The target was a nuclear transport factor 2 family protein from Gammaproteobacteria, or possibly one domain of it.

Target sequence: MSTEASCKLDIMEVMSRYALASDNKNYDLLRSLFSDDATISMQFDSDFLGGQGVHFDDPASFIAFVKETATVYRASQHLLGNPLIDVDGEVASIRVNLIGTAFYQDTSTPDTTLYGFYEVALAKMPGSWKIQKLTFTSIGSK

Starting binder, a nanobody: QVQLVESGGGLVQPGRSLRLSCAASGYKSGFIMAAWYRQAPGKQRELVASILGSKYENYADSVKGRFTISRDNGKNTVYLQMNSLKPEDTAVYYCNVAFGNYWGQGTQVTVSS

Folding the sequences together gives this model.
């Protein structure tokens, strides 16, 4: 027995667990948030890498990339905000802003803060909502 | 603090090669992301080549097959190998790292007969 509000809270929890899993380098948790057939894309603004993007056909390839890049951080924080959620039966979408900060292993390297947003498609599956498509769009960094 | 210094530019004849280097100081964590941009007089800055992680390379159509980006994580250095240079490659070349936060001063490449 689920209401629309309860579904939106559950979807927010999925994205909160995405942030937690990423920041804690908990790749089993991170993997569990995606359906097996999920795809992931990262898009950059036109001034950053000329607007070139990266696409991952499955969660395993995305997590391999995340593992590789995480080796340079001693810590990170994904702060999510301003969620907009649409629920239609067993499918849903969320747009949520990101402020993400990287703290490097070498403490003399200045912190990097990335600004952007996620657009995520989800499907209700036994026990939980799962990410079927995740797109991150970078706005900029400092 | 973080400083990027490009080198390896110069005046060359069409068909020749140059290798640009970008060396960083004050940034010791290796490069997750690095890129080379260029700007010709009167034109907008354009991406020439980029590398993200260990395997995601992109190139402008005008340089595919002629230019190669690479990096040496141990030396905090990014390279651009430029082969078969053409007059339209004439520009100031800039390196950029750390999600766009750090830019070099630029190195001039002039391809002219």
């Amino acid at each position: 027995m689920s209401t629309e509000a309860s579904c939106k809270l559950d979807i927010m929890e999925v994205m909160s667990r995405y942030a937690l899993a990423s920041d804690n380098k908990n790749y089993d948790l991170l993997r569990s948030l995606f359906s097996d057939d999920a795809t992931i894309s990262m898009q950059f603004d036109s001034d950053f890498l000329g607007g070139q993007g990266v696409h991952f056909d499955d969660p395993a390839s995305f997590i391999a990339f995340v593992k590789e890049t995480a080796t340079v951080y001693r810590a990170s924080q994904h702060l999510l905000g301003n969620p907009l959620i649409d629920v239609d039966g067993e499918v849903a979408s969320i747009r949520v802003n990101l402020i993400g900060t990287a703290f490097y292993q070498d403490t003399s390297t200045p912190d990097t803060t990335l600004y952007g947003f996620y657009e995520v498609a989800l499907a209700k599956m036994p026990g939980s909502w799962k990410i079927q498509k995740l797109t991150f769009t970078s706005i900029g960094s400092k | 603090q973080v400083q990027l210094v490009e080198s390896g530019g110069g005046l060359v004849q069409p068909g020749r090669s140059l290798r640009l280097s970008c060396a960083a100081s004050g940034y010791k964590s290796g490069f997750i992301m690095a890129a080379w941009y260029r700007q010709a007089p009167g034109k907008q800055r354009e991406l020439v080549a980029s590398i993200l992680g260990s395997k995601y390379e992109n190139y402008a159509d005008s340089v595919k097959g002629r230019f190669t980006i690479s990096r040496d994580n141990g030396k905090n250095t990014v390279y651009l190998q430029m082969n078969s240079l053409k007059p339209e490659d004439t520009a100031v070349y800039y390196c950029n790292v750390a999600f766009g936060n750090y830019w070099g001063q630029g190195t001039q490449v002039t391809v002219s007969s």

The site combined a hydrophobic patch (F44, F48, L49, V54, F56 and F65), a helical stretch bearing E68, T69 and V72, and a loop running through D106 and T109. Numbering is sequential along each chain, not an antibody scheme. All structures and binding effects here came from computation, not experiment.

## Round 1

S29M/S50T/S54T/A98L changed all three CDRs. Binder S54 had hydrogen-bonded to target E68, while S29, S50 and A98 only grazed the target, near V72, L49 and T112 respectively. The variant ranked far lower than the start and had no reliable pose. Added bulk may have crowded the interface, but no single mutation could be blamed.

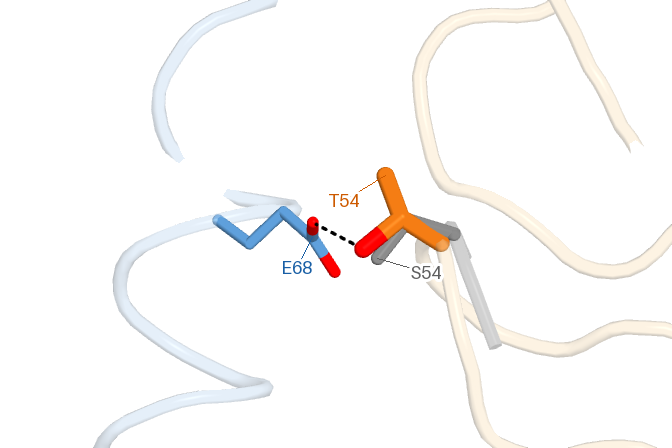
S54T beside target E68, with the old side chain gray, the new one orange and target residues blue. The close-ups each come from a single predicted structure, whose polar contacts are dashed; some don't hold up in repeat predictions, and the text doesn't count them.

## Round 2

Y27G/S54R removed a CDR1 ring that lay against target T109 and replaced the serine bonded to E68. Predicted binding was reduced, and the binder could not be placed with confidence. Arginine complements glutamate in charge, but may have been too long to stand in for serine.

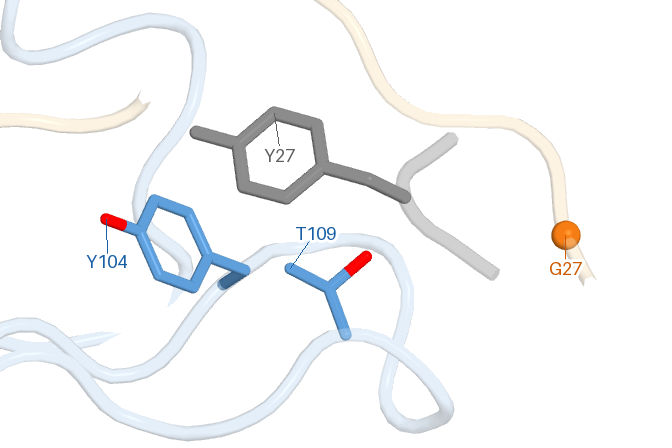
Y27G, laid onto the earlier design's pose, with target Y104 and T109.

## Round 3

S54D/Y102F again changed the partner of target E68, along with a CDR3 tyrosine that brushed P110. It ranked worse, without a dependable pose. Aspartate beside glutamate could have caused repulsion, though the shared loss of the serine offered a simpler explanation for the results so far.

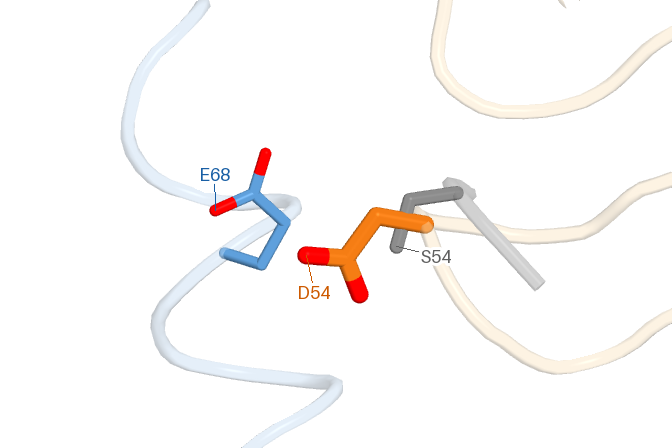
S54D next to target E68.

## Round 4

I32V/N58H altered a CDR1 isoleucine resting on target T69, V72 and Y73, and a CDR2 asparagine resting on Q52. This pair ranked far higher and became the working design.

V32 kept T69 and V72. H58 lay against target L49 and G50 and hydrogen-bonded to the G50 backbone, while binder A35 and L47 gained contact with F48. Histidine offers both a flat surface and polar nitrogens, which plausibly suited this loop, although the credit belonged to the pair.

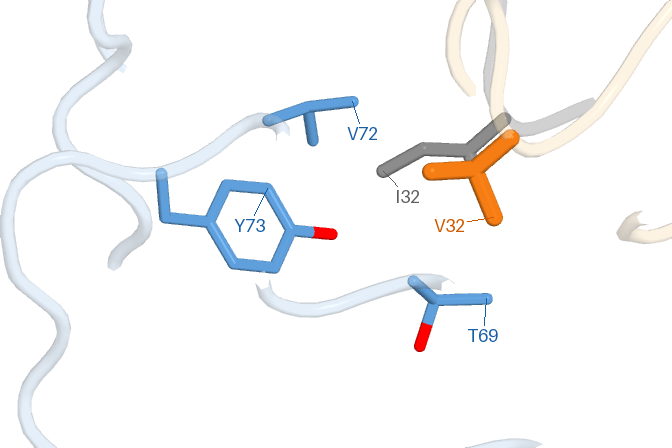
I32V with target T69, V72 and Y73.

## Round 5

H58N/A98V reverted the histidine on target L49 and G50 and enlarged an alanine that had no steady contact. Predicted binding fell sharply. N58 returned to Q52, V98 reached T112, and binder Y37 and L47 lost contacts with target D47 and F48. The histidine may have helped seat the neighboring framework against that loop.

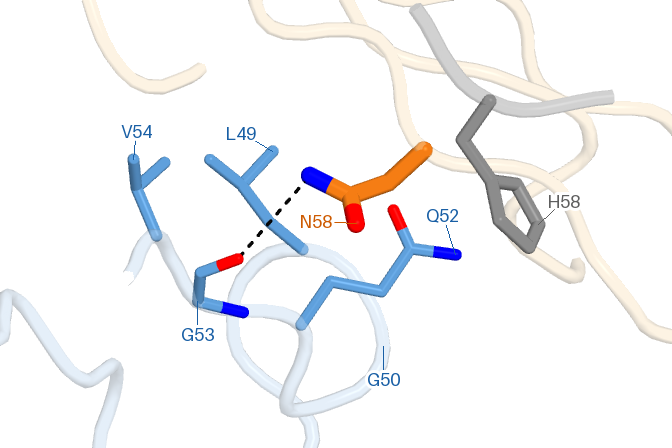
H58N with target L49, G50, Q52, G53 and V54.

## Round 6

In A34Y/L52R, the alanine had only skimmed target F48, whereas the CDR2 leucine sat among F44, F48, L49, V54 and F65. The result ranked far worse, with no trustworthy pose. Burying a charge among those hydrophobic side chains was probably costly, and the bulky tyrosine may have compounded it.

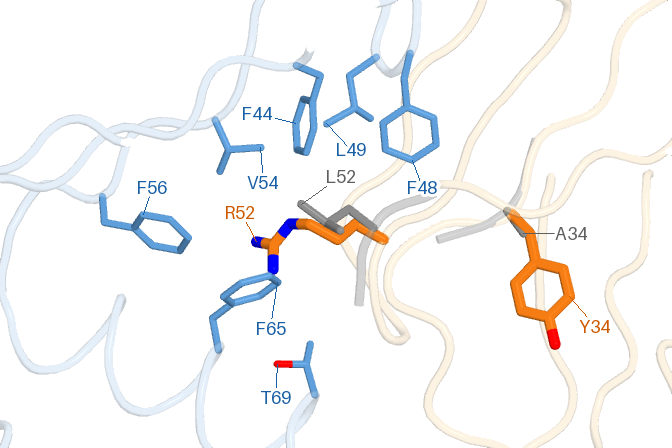
L52R and A34Y, laid onto the earlier design's pose, with target F44, F48, L49, V54, F56, F65 and T69.

## Round 7

K28T/H58N shortened a CDR1 lysine lying on target D106 and again removed the histidine bonded to G50. It ranked far lower. T28 hydrogen-bonded to D106, but N58 moved to Q52 and binder L47 left D47 and F48, as in round 5. The same pattern with a different partner mutation implicated H58N.

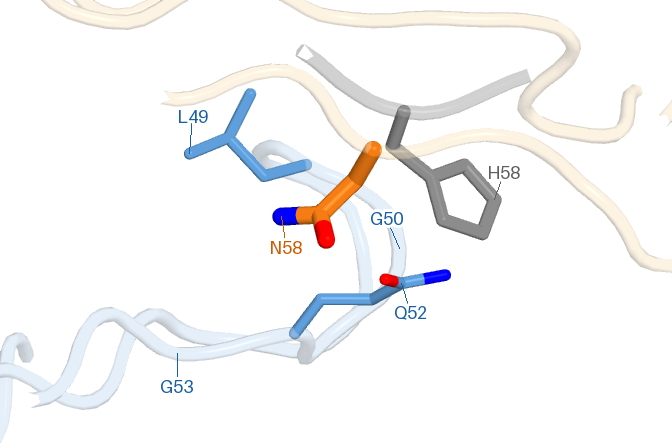
H58N near target L49, G50, Q52 and G53.

## Round 8

V32H/I51F/Y56W/H58V came next. The valine had touched target T69 and V72, the isoleucine had grazed F48, the tyrosine had covered V54 and F56, and the histidine had held L49 and G50. Predicted binding was reduced.

W56 spread onto L49 and F65, and F51 stayed marginal. However, H32 lost V72 and V58 lost the G50 hydrogen bond, losses that may have outweighed the larger ring's coverage.

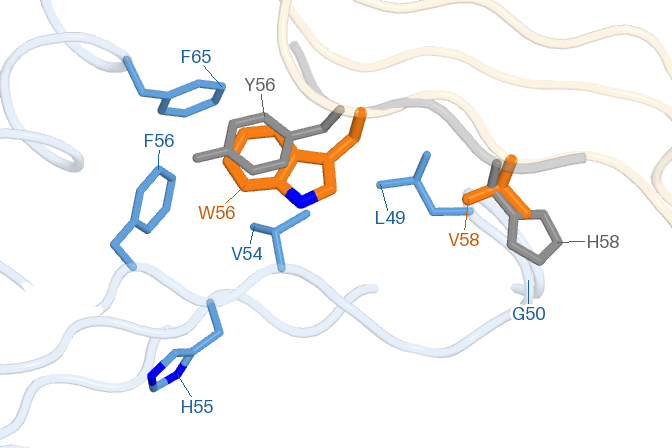
Y56W and H58V with target L49, G50, V54, H55, F56 and F65.

## Round 9

K55D/Y56S/E57I/H58N rewrote a stretch of CDR2. Binder K55 and E57 had made little or no contact, while Y56 and H58 engaged target V54, F56, L49 and G50. The variant ranked far worse and yielded no convincing pose. Besides repeating H58N, it probably left the hydrophobic patch poorly covered by the small, polar S56.

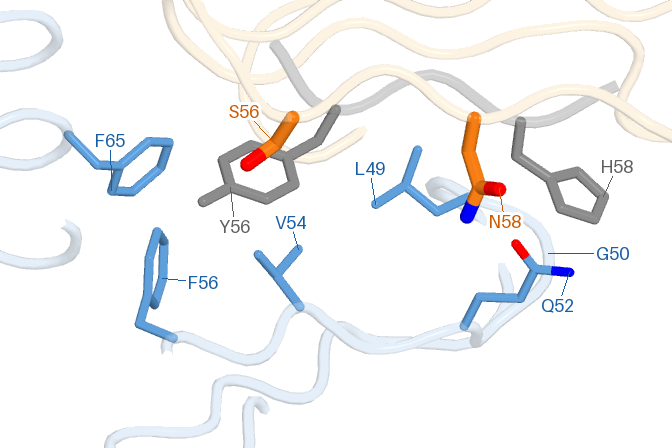
H58N and Y56S with target L49, G50, Q52, V54, F56 and F65.

## Round 10

K28T/M33N replaced the lysine on target D106 and a CDR1 methionine on F44 and F48. This ranked lower. T28 bonded to D106 through its backbone, N33 retained only F48, and binder F99 shifted from T112 and L114 to F44. An amide may have been a poor neighbor for those rings, though its effect was not isolated.

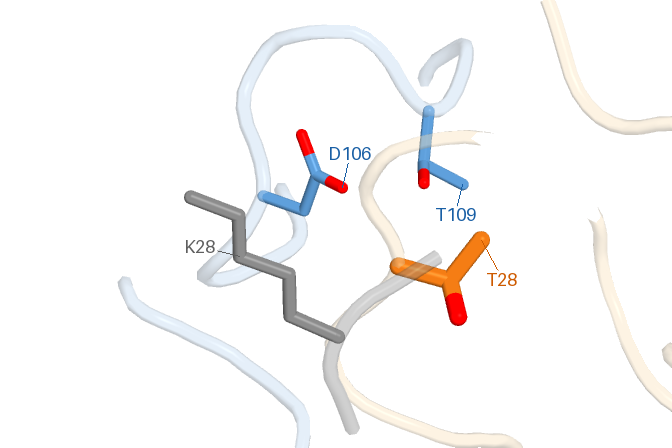
K28T with target D106 and T109.

## Round 11

Y27L/V32K/I51Y/F99W changed residues touching target T109 (Y27), T69 and V72 (V32), F48 faintly (I51), and T112, L114 and S141 (F99). Predicted binding was greatly reduced, and the pose was uncertain. Lysine against V72 or crowding by the larger rings could each have contributed.

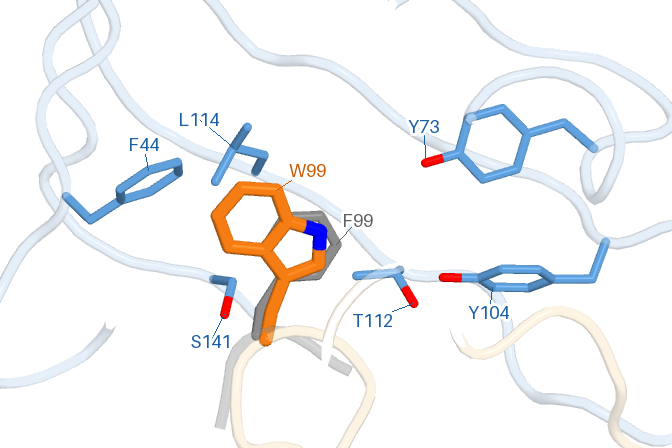
F99W with target F44, Y73, Y104, T112, L114 and S141.

## Round 12

S29W/S54N exchanged the serines contacting target V72 and E68. The design ranked far lower, again without a reliable pose. Tryptophan may not have fitted beside the helix. Every replacement of binder S54 had now accompanied an uncertain pose, suggesting that its small hydroxyl side chain was hard to imitate.

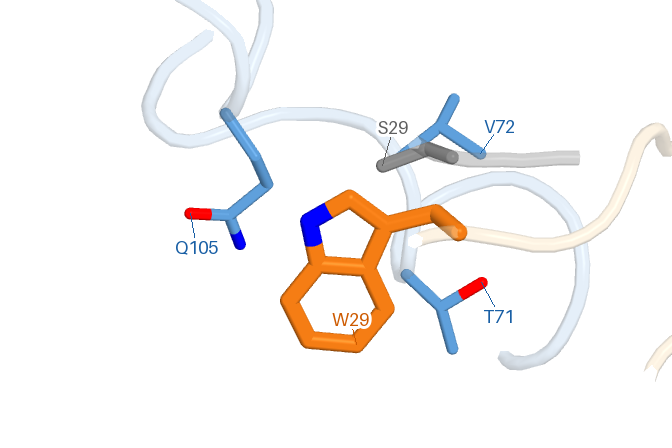
S29W with target T71, V72 and Q105.

## Round 13

G30L/A35F/S50R/S54N enlarged four small binder residues. G30 had brushed target V72, A35 and S50 had touched F48, S50 had also bonded to the L49 backbone, and S54 to E68. The combination ranked far worse and could not be confidently placed. The F48 loop probably left little room for phenylalanine and arginine, but S54N confounded that reading.

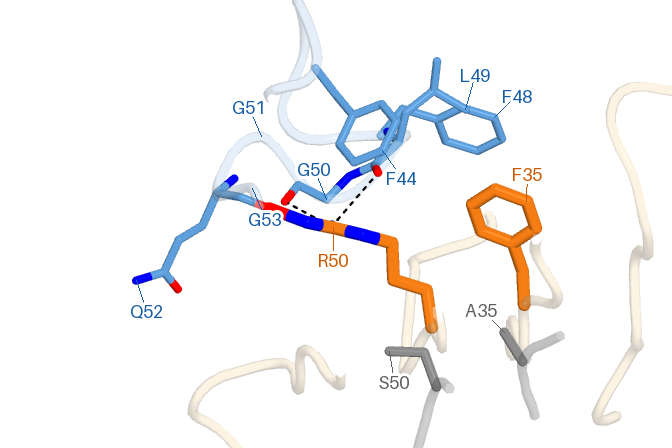
S50R and A35F with target F44 and the F48 to G53 segment.

## Round 14

V32T/I51V/G53L/Y102F made the valine on target T69 and V72 polar and altered light contacts with F48 (I51), F65 and E68 (G53), and P110 (Y102). Predicted binding dropped steeply.

L53 pressed on F65 and E68, F102 met T109 and P110, and V51 remained marginal. T32 lost V72, and binder S54 lost its backbone hydrogen bond to E68, perhaps displaced by the adjacent leucine.

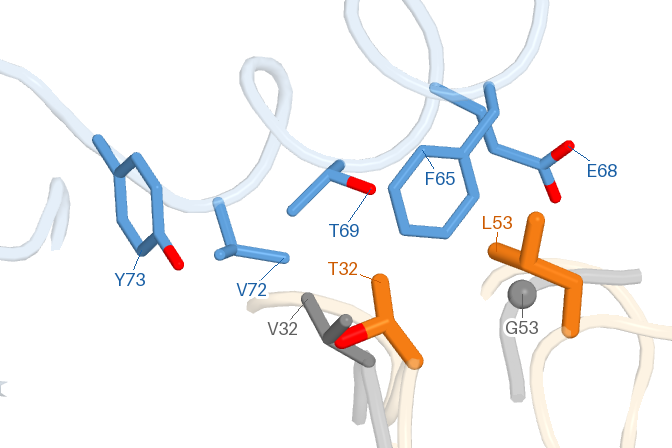
V32T and G53L with target F65, E68, T69, V72 and Y73.

## Round 15

G26S/S50L changed a glycine skimming target S108 and T109, and the serine that touched F48 and bonded to the L49 backbone. It ranked worse. The pose shifted: S26 made a backbone hydrogen bond to T109 and L50 reached F44, but binder M33, A35 and Y37 lost their respective contacts with F44, F48 and D47. Leucine may have pushed the loop away.

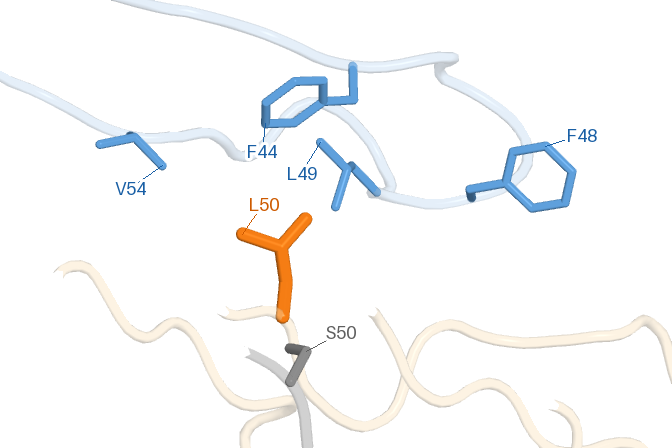
S50L with target F44, F48, L49 and V54.

## Round 16

M33G/Y56I removed the methionine side chain from target F44 and F48 and replaced the tyrosine on V54 and F56. Predicted binding was improved, and both mutations entered the working design.

I56 added F65 to the tyrosine's contacts, while G33 only grazed L49. Binder A35 moved from F48 to L49, and Y37 traded D47 for a hydrogen bond to the G50 backbone. Glycine may have given the loop room to resettle, which the asparagine of round 10 would not, while isoleucine suited the nonpolar patch.

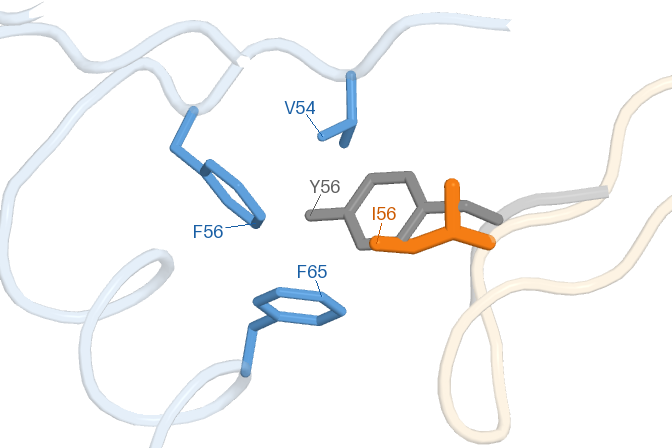
Y56I with target V54, F56 and F65.

## Round 17

L52Y/Y102L replaced the leucine among target F44, F48, V54 and F65, and the tyrosine lightly touching P110. The variant ranked far lower. Y52 kept those neighbors and added L49, but L102 had no steady contact, and binder A98 lost F48 and L49. Tyrosine, like arginine earlier, may have been too large and polar here, though the contacts alone did not explain so large a drop.

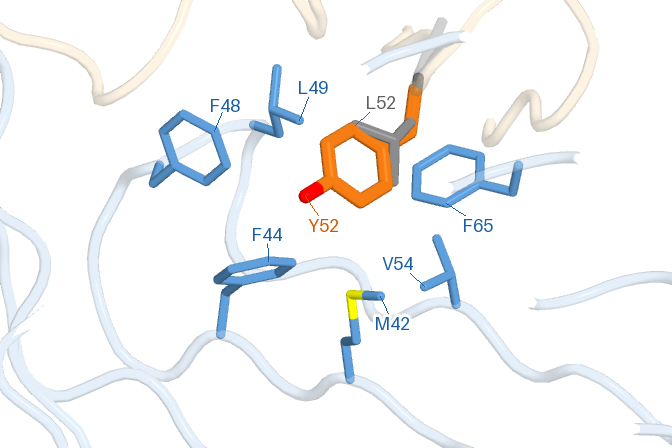
L52Y with target M42, F44, F48, L49, V54 and F65.

## Round 18

K28T/G30N/F31I/I56F changed the lysine that touched and backbone-bonded to target D106, two residues grazing V72, and the isoleucine on V54, F56 and F65. It ranked higher and became the working design.

Binder F56 kept the isoleucine's partners, possibly fitting the target's rings better. T28, N30 and I31 made little or no contact, but binder S29 and V32 gained V72 as G26 and Y27 left T109. No mutation could be credited alone, although K28T's presence here reinforced the case against H58N in round 7.

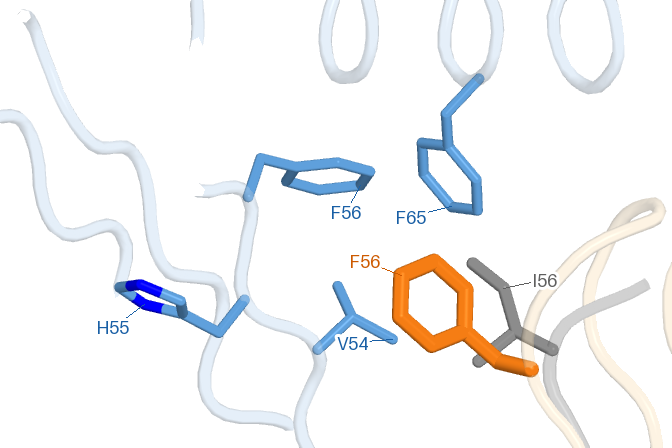
I56F with target V54, H55, F56 and F65.

## What the predictions favor

The round 18 design was best overall, ranking far above the start with a confidently predicted interface. It carried K28T/G30N/F31I/I32V/M33G/Y56F/N58H.

Final sequence: QVQLVESGGGLVQPGRSLRLSCAASGYTSNIVGAAWYRQAPGKQRELVASILGSKFEHYADSVKGRFTISRDNGKNTVYLQMNSLKPEDTAVYYCNVAFGNYWGQGTQVTVSS

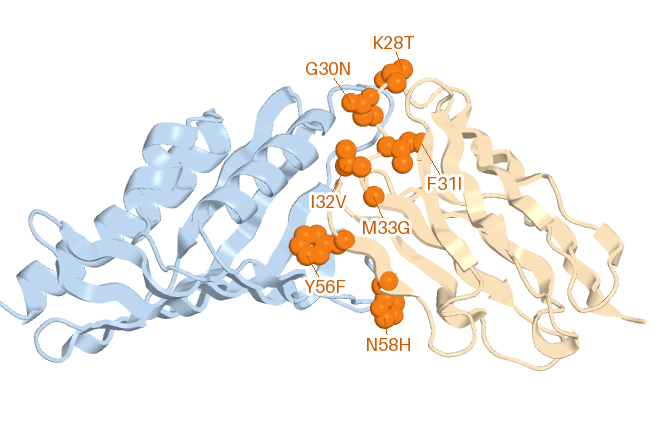
The final complex, with the target pale blue, the binder pale orange and side chains differing from the start as orange spheres.

The predictions favor a CDR2 that covers the hydrophobic patch: leucine at binder position 52 against target F44, F48, L49 and F65, and phenylalanine or isoleucine at 56 against V54, F56 and F65. Histidine is preferred at 58, although its hydrogen bond had moved from target G50 to Q52 in the final model.

Along the helix, they favor serine at 54 for target E68, which also formed a salt bridge with binder R71, and a compact nonpolar residue at 32 for T69 and V72. Around the F48 loop, they favor small binder residues at 33, 35, 50 and 98. In the final model, binder Y37 bonded to the target's G50 backbone, F99 lay against F48, V72, Y73 and Y104, and Y102 bonded to T109.

Since mutations always came in groups, these preferences remain inferences. The predictions argue against replacing binder S54 or H58, putting charged or polar residues at 32, 52 or 56, and adding bulk beside the target's F48 loop or E68, even where it creates new contacts.